# Nanobody replacements against a Nocardia recombinase

The target was the resolvase/invertase-type recombinase catalytic domain-containing protein of Nocardia cyriacigeorgica.

Target sequence: MKAVVYLNKSCCAKRRAGFEMEARAFAARRGYSVARTVIESDSDVLPWLLVKVQQLEVSAIVTPSLDHLAHRAQDVLARCDLLVVHPAGYLPRGTRLALLHPGGDA

Starting nanobody, numbered sequentially along the chain: DVQLVESGGGLVQAGGSLRLSCAASGFTFSSYFMYWGRQAPGKGREWVSGIAPDGISTAYASSVKGRFTISRDNAKNTLYLQMNNLKPEDTALYYCARDEGLDVSNAYWGQGTQVTVSS

Every structure and effect described here was predicted by computation, and none was measured.

## Trial 1: F33S

Serine replaced F33 in the binder's CDR1, whose ring lay against target W48, V51, K52 and Q55. Predicted affinity fell sharply, and the starting design remained the template, the best design so far. The variant could not be placed reliably, probably because serine left a largely nonpolar patch uncovered.

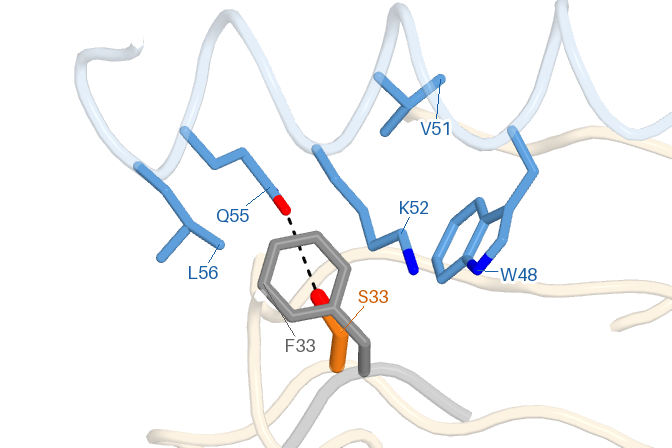
F33S, with the old side chain gray, the new one orange and target W48, V51, K52, Q55 and L56 blue. In every panel, a dashed line is a polar contact in that particular model; the discussion ignores those that don't recur across predictions.

## Trial 2: A59K

A59 in CDR2, which rested on target P47 and W48, became lysine. Predicted binding was far weaker. No dependable complex emerged, suggesting that a long, charged side chain did not fit where the methyl group had sat.

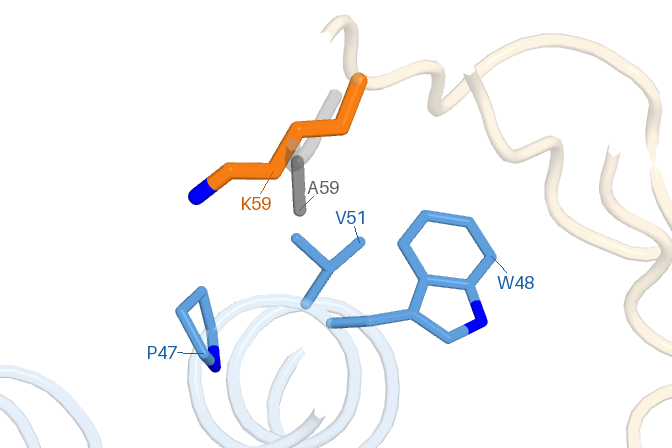
A59K beside target P47, W48 and V51.

## Trial 3: F33Y and G50S

F33Y added a hydroxyl to the ring covering target W48, V51, K52 and Q55, while G50S enlarged a CDR2 residue that grazed W48. Predicted affinity dropped steeply. The binder's placement became uncertain; either replacement might have crowded W48 or buried an unpaired hydroxyl.

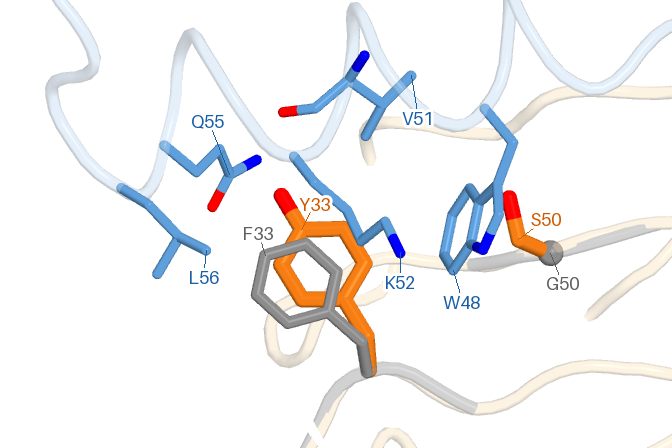
F33Y and G50S, laid onto the template's pose, near target W48, V51, K52, Q55 and L56.

## Trial 4: M34Y, A59W and D103E

A59, against target P47 and W48, became tryptophan. M34Y and D103E altered residues only marginally touching target W48 and R36, respectively. Predicted binding was much weaker, with no trustworthy arrangement of the chains. Bulk at position 59 was a plausible cause, though not isolated here.

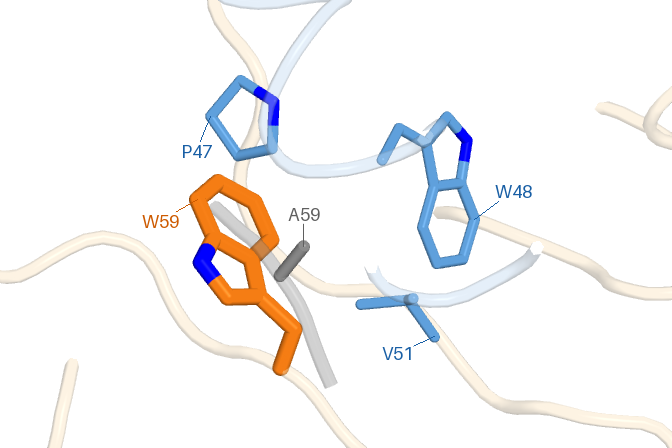
A59W with target P47, W48 and V51.

## Trial 5: S57P

Proline replaced S57, a CDR2 residue that brushed target V51. Predicted affinity fell. P57 settled against V51, but binder A59 lost its contact with target P47, so the rigid proline may have shifted the neighbouring backbone.

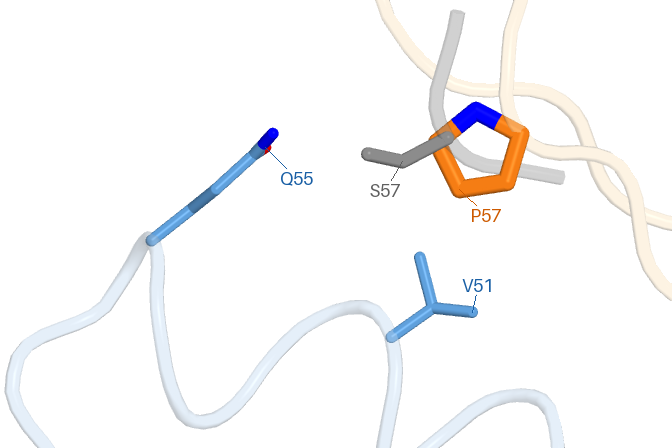
S57P near target V51 and Q55.

## Trial 6: G101E

G101 in CDR3, which made a backbone hydrogen bond to target K52, became glutamate. Predicted binding was essentially unchanged, and the template kept glycine. E101 instead made a backbone bond to target R36 and touched L56, while binder L102 reached target A35. These gains apparently balanced the loss.

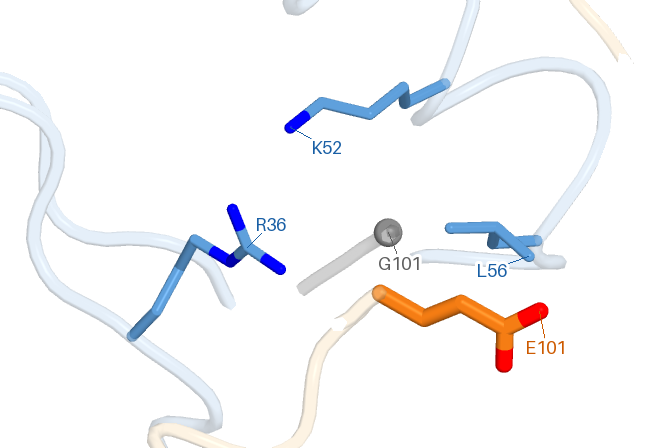
G101E among target R36, K52 and L56.

## Trial 7: F33V, Y35L and A59I

These replacements surrounded target W48. Binder F33 covered it along with V51, K52 and Q55, Y35 skimmed it, and A59 met it and P47. A large fall in predicted affinity followed. Without a reliable structure, the shrinkage at 33 and 35 could not be weighed against the added bulk at 59.

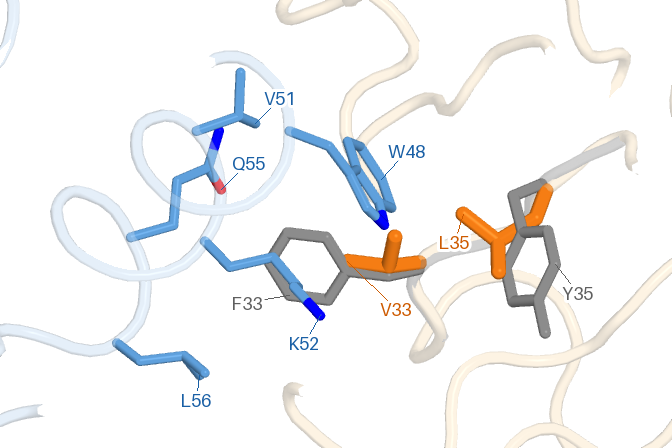
F33V and Y35L, laid onto the template's pose, with target W48, V51, K52, Q55 and L56.

## Trial 8: L102S

Serine replaced L102 in CDR3, which leaned on target R36 and L56 and made a backbone hydrogen bond to R36. Predicted binding was weaker. S102 held no lasting contact, suggesting that a hydrophobic side chain had anchored this part of the loop.

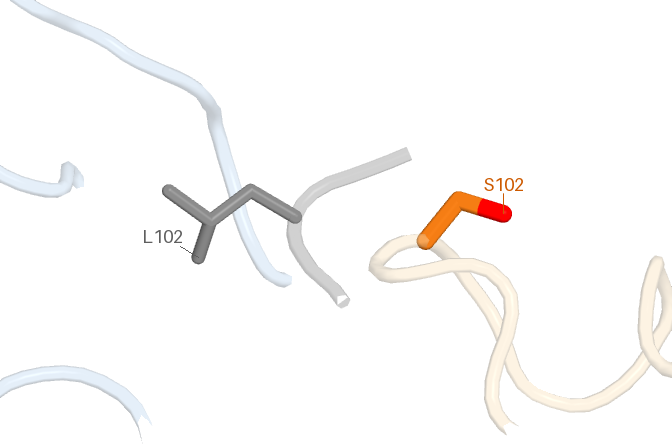
L102S, with the old binder laid onto the new pose and no target residue close enough to draw.

## Trial 9: F33L

F33, lying across target W48, V51, K52 and Q55, became leucine. Predicted affinity rose, and this variant became the template. L33 retained W48, K52 and Q55 but lost V51, and binder D99 stopped packing against K52. These losses did not explain the gain; perhaps leucine fitted the helix more comfortably than a flat ring.

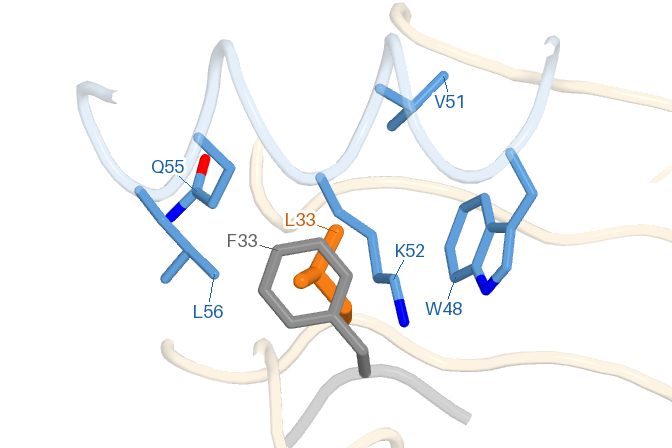
F33L against target W48, V51, K52, Q55 and L56.

## Trial 10: I51V, A59F and V104Y

A59F put a ring where alanine had met target P47 and W48. I51V and V104Y changed residues at the fringes of target W48 and R36, respectively. Predicted binding was far weaker, and no credible complex formed. Every enlargement of A59 had now accompanied such a loss, pointing to limited room there.

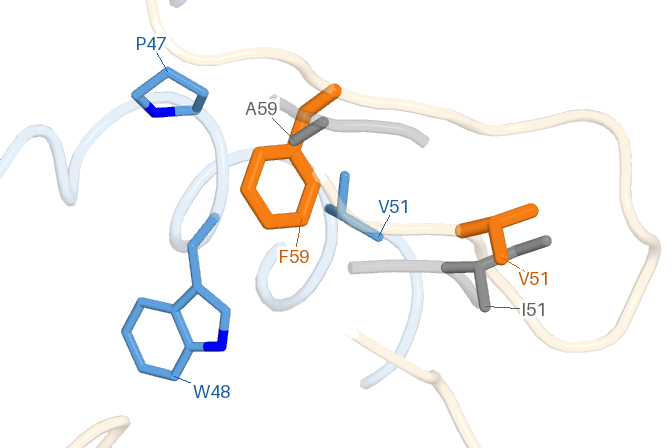
A59F and I51V near target P47, W48 and V51.

## Trial 11: L33A

L33, in contact with target W48, K52 and Q55, was trimmed to alanine. Predicted affinity fell a long way. A33 reached only W48, although binder W47 gained target V45 and D99 regained its packing on K52. Alanine was presumably too short to span the patch.

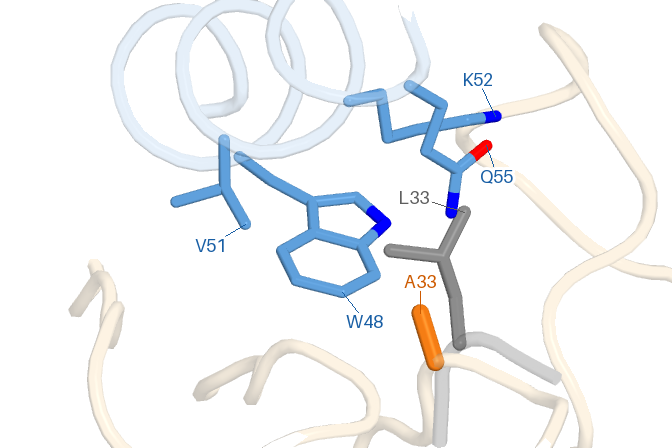
L33A beside target W48, V51, K52 and Q55.

## Trial 12: Y32D and L102F

Y32 in CDR1, with no persistent target contact, became aspartate. L102, now against target V4 and L56 and backbone-bonded to R36, became phenylalanine. Predicted binding was stronger, and both replacements entered the template.

F102 spread over target K2, V4, A35, R36, L56 and V58, while D32 stayed unengaged. Binder S31 gained a backbone bond to target Q55, L33 reached L56, and E100 formed a salt bridge with R36. Hydrogen bonds from binder S62 to D44 and G101 to K52 were lost. Fuller coverage of a hydrophobic patch was the likely benefit, though Y32D may have contributed.

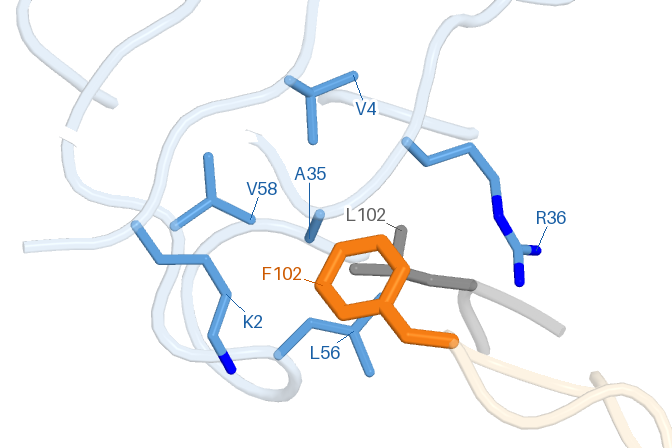
L102F among target K2, V4, A35, R36, L56 and V58.

## Trial 13: L33F, T58K and F102L

L33, on target W48, K52, Q55 and L56, and F102, on the patch around target V4, reverted to their starting identities. T58, just grazing target V51, became lysine. Predicted affinity fell heavily.

F33 and K58 kept their predecessors' partners, but L102 lost K2 and A35. Contacts around target Q55 were reshuffled, and binder Y35 came off W48. Undoing replacements from both earlier gains probably caused the fall.

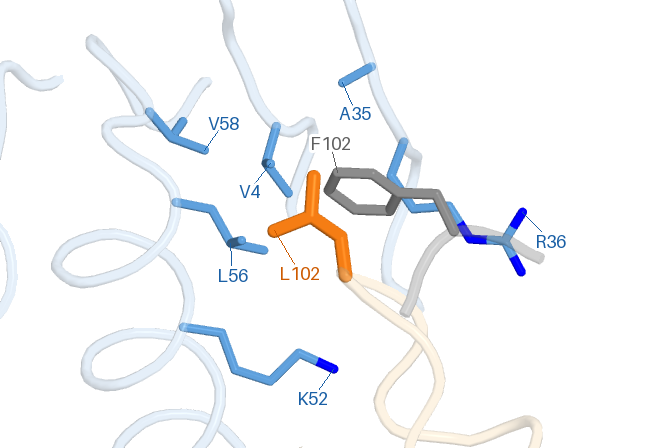
F102L, with the old binder laid onto the new pose, near target V4, A35, R36, K52, L56 and V58.

## Trial 14: P53S

P53 in CDR2, resting against target Q55, became serine. Predicted affinity held about level, so the template stood. S53 hydrogen-bonded to Q55 through both backbone and side chain, apparently an even trade for proline's packing and rigidity.

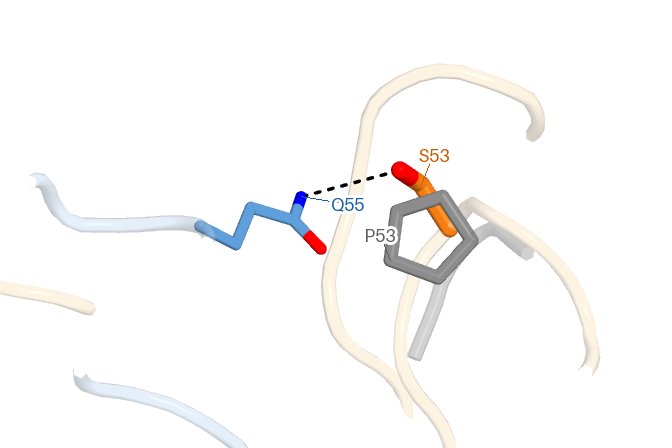
P53S next to target Q55.

## Trial 15: I51A, P53T and F102W

Before these replacements, binder I51 lightly touched target W48, P53 lay on Q55, and F102 covered the patch around V4. Predicted binding became much weaker.

T53 hydrogen-bonded to Q55, and W102 reached target L49 and K52 while losing K2. Binder S31, L33 and Y35 lost contacts with Q55, L56 and W48, respectively. The larger ring may have displaced CDR1, or I51A may have loosened the nanobody's core.

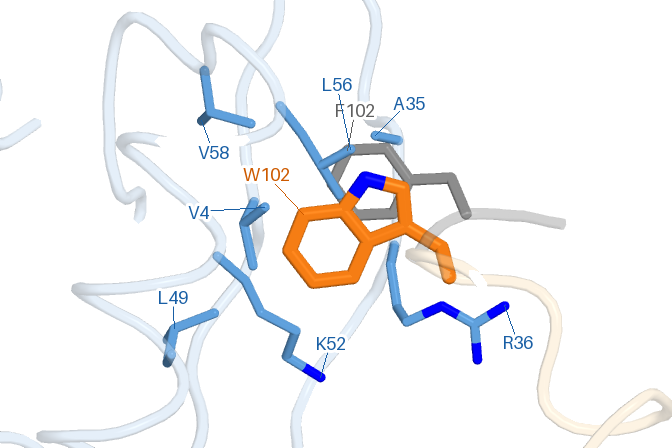
F102W amid target V4, A35, R36, L49, K52, L56 and V58.

## Trial 16: S31T and G101A

Binder S31 and G101, which made backbone hydrogen bonds to target Q55 and R36 respectively, each gained a methyl group. The fall in predicted affinity was large.

Both bonds disappeared, as did the E100 salt bridge and Y35's packing on target W48, while A101 touched target L56. An earlier template had tolerated G101E, so T31 or a newly tighter CDR3 fit might have been responsible.

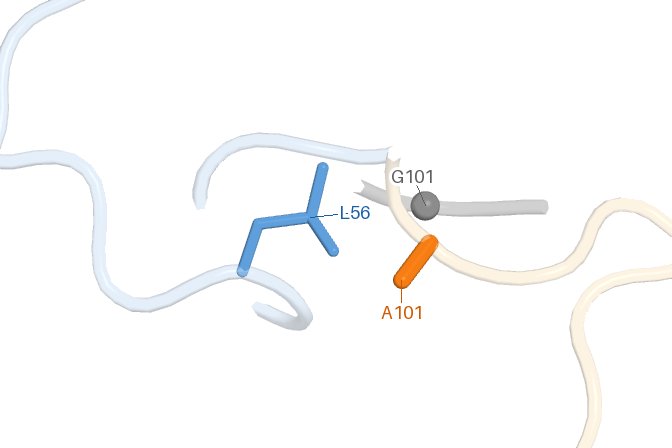
G101A beside target L56.

## Trial 17: V104P

Proline replaced V104, a CDR3 residue without a stable target contact in this template. Predicted binding was far weaker. P104 only brushed target R36; binder S62 regained a hydrogen bond to D44, but S31 lost its bond to Q55. Proline's backbone constraint may have distorted the loop carrying F102.

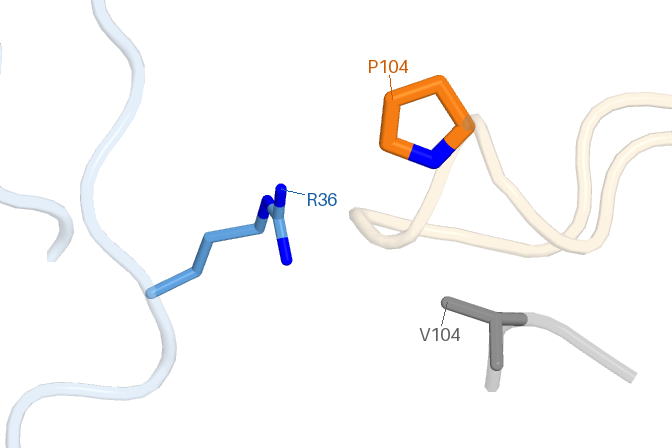
V104P, with the old binder laid onto the new pose, near target R36.

## Trial 18: P53S, S57N and T58K

These replacements all lay in CDR2, where P53 rested on target Q55, and S57 and T58 scarcely reached target V51. Predicted affinity rose, and all three were carried forward.

S53 again made backbone and side-chain hydrogen bonds to Q55. N57 skimmed target V51 and R79, and K58 remained marginal to V51. Since P53S alone had been neutral, the gain probably needed one or both companions, although their faint contacts did not explain it.

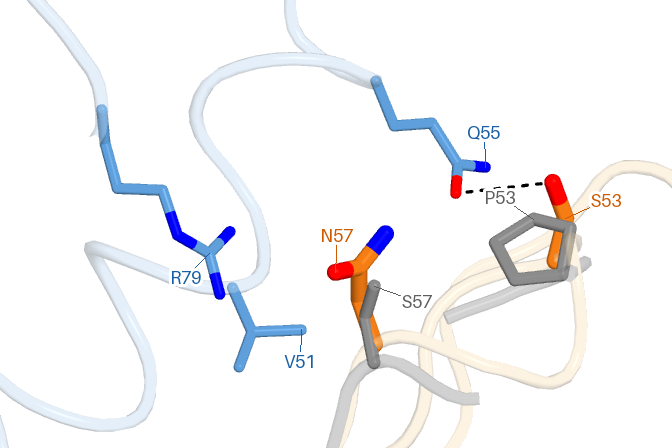
P53S and S57N with target V51, Q55 and R79.

## The final design

The best design came from trial 18 and carried Y32D, F33L, P53S, S57N, T58K and L102F. Its predicted binding was far stronger than the starting design's, and its interface was modelled with confidence.

Final sequence: DVQLVESGGGLVQAGGSLRLSCAASGFTFSSDLMYWGRQAPGKGREWVSGIASDGINKAYASSVKGRFTISRDNAKNTLYLQMNNLKPEDTALYYCARDEGFDVSNAYWGQGTQVTVSS

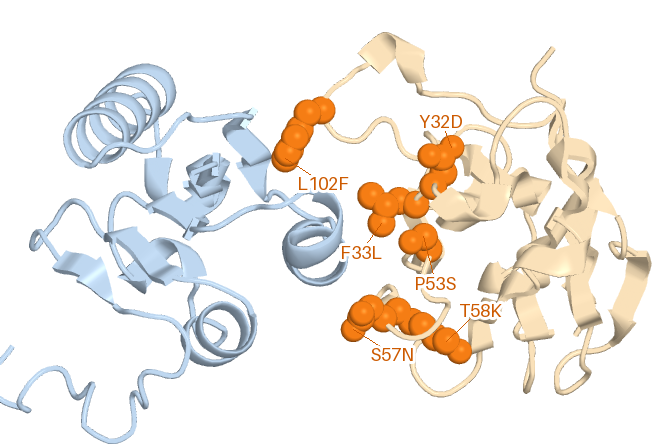
The whole final complex, with the target pale blue, the binder pale orange and side chains differing from the start as orange spheres.

## What the target wanted from a binder

The predictions favored closely fitted hydrophobic side chains at two patches. On the target helix bearing W48, K52 and Q55, leucine suited binder position 33 best, with Y35 and W47 also against W48 and a small A59 beside target P47. On the patch formed by target V4, A35, L56 and V58, they favored phenylalanine at binder position 102, though it was only tested alongside D32.

Polar contacts surrounded this packing. Binder D99 and E100 formed salt bridges with target K52 and R36, G101 and F102 made backbone bonds to R36, S31 and S53 bonded to Q55, and S62 to D44. The two acidic binder residues were never varied, so their importance was inferred from contacts alone.

The predictions argued against alanine or serine at 33, serine at 102, proline at 57 or 104, and lysine at 59. Other large residues at 59, tryptophan at 102 and the S31T and G101A pair also fared poorly, but were tried only in combinations.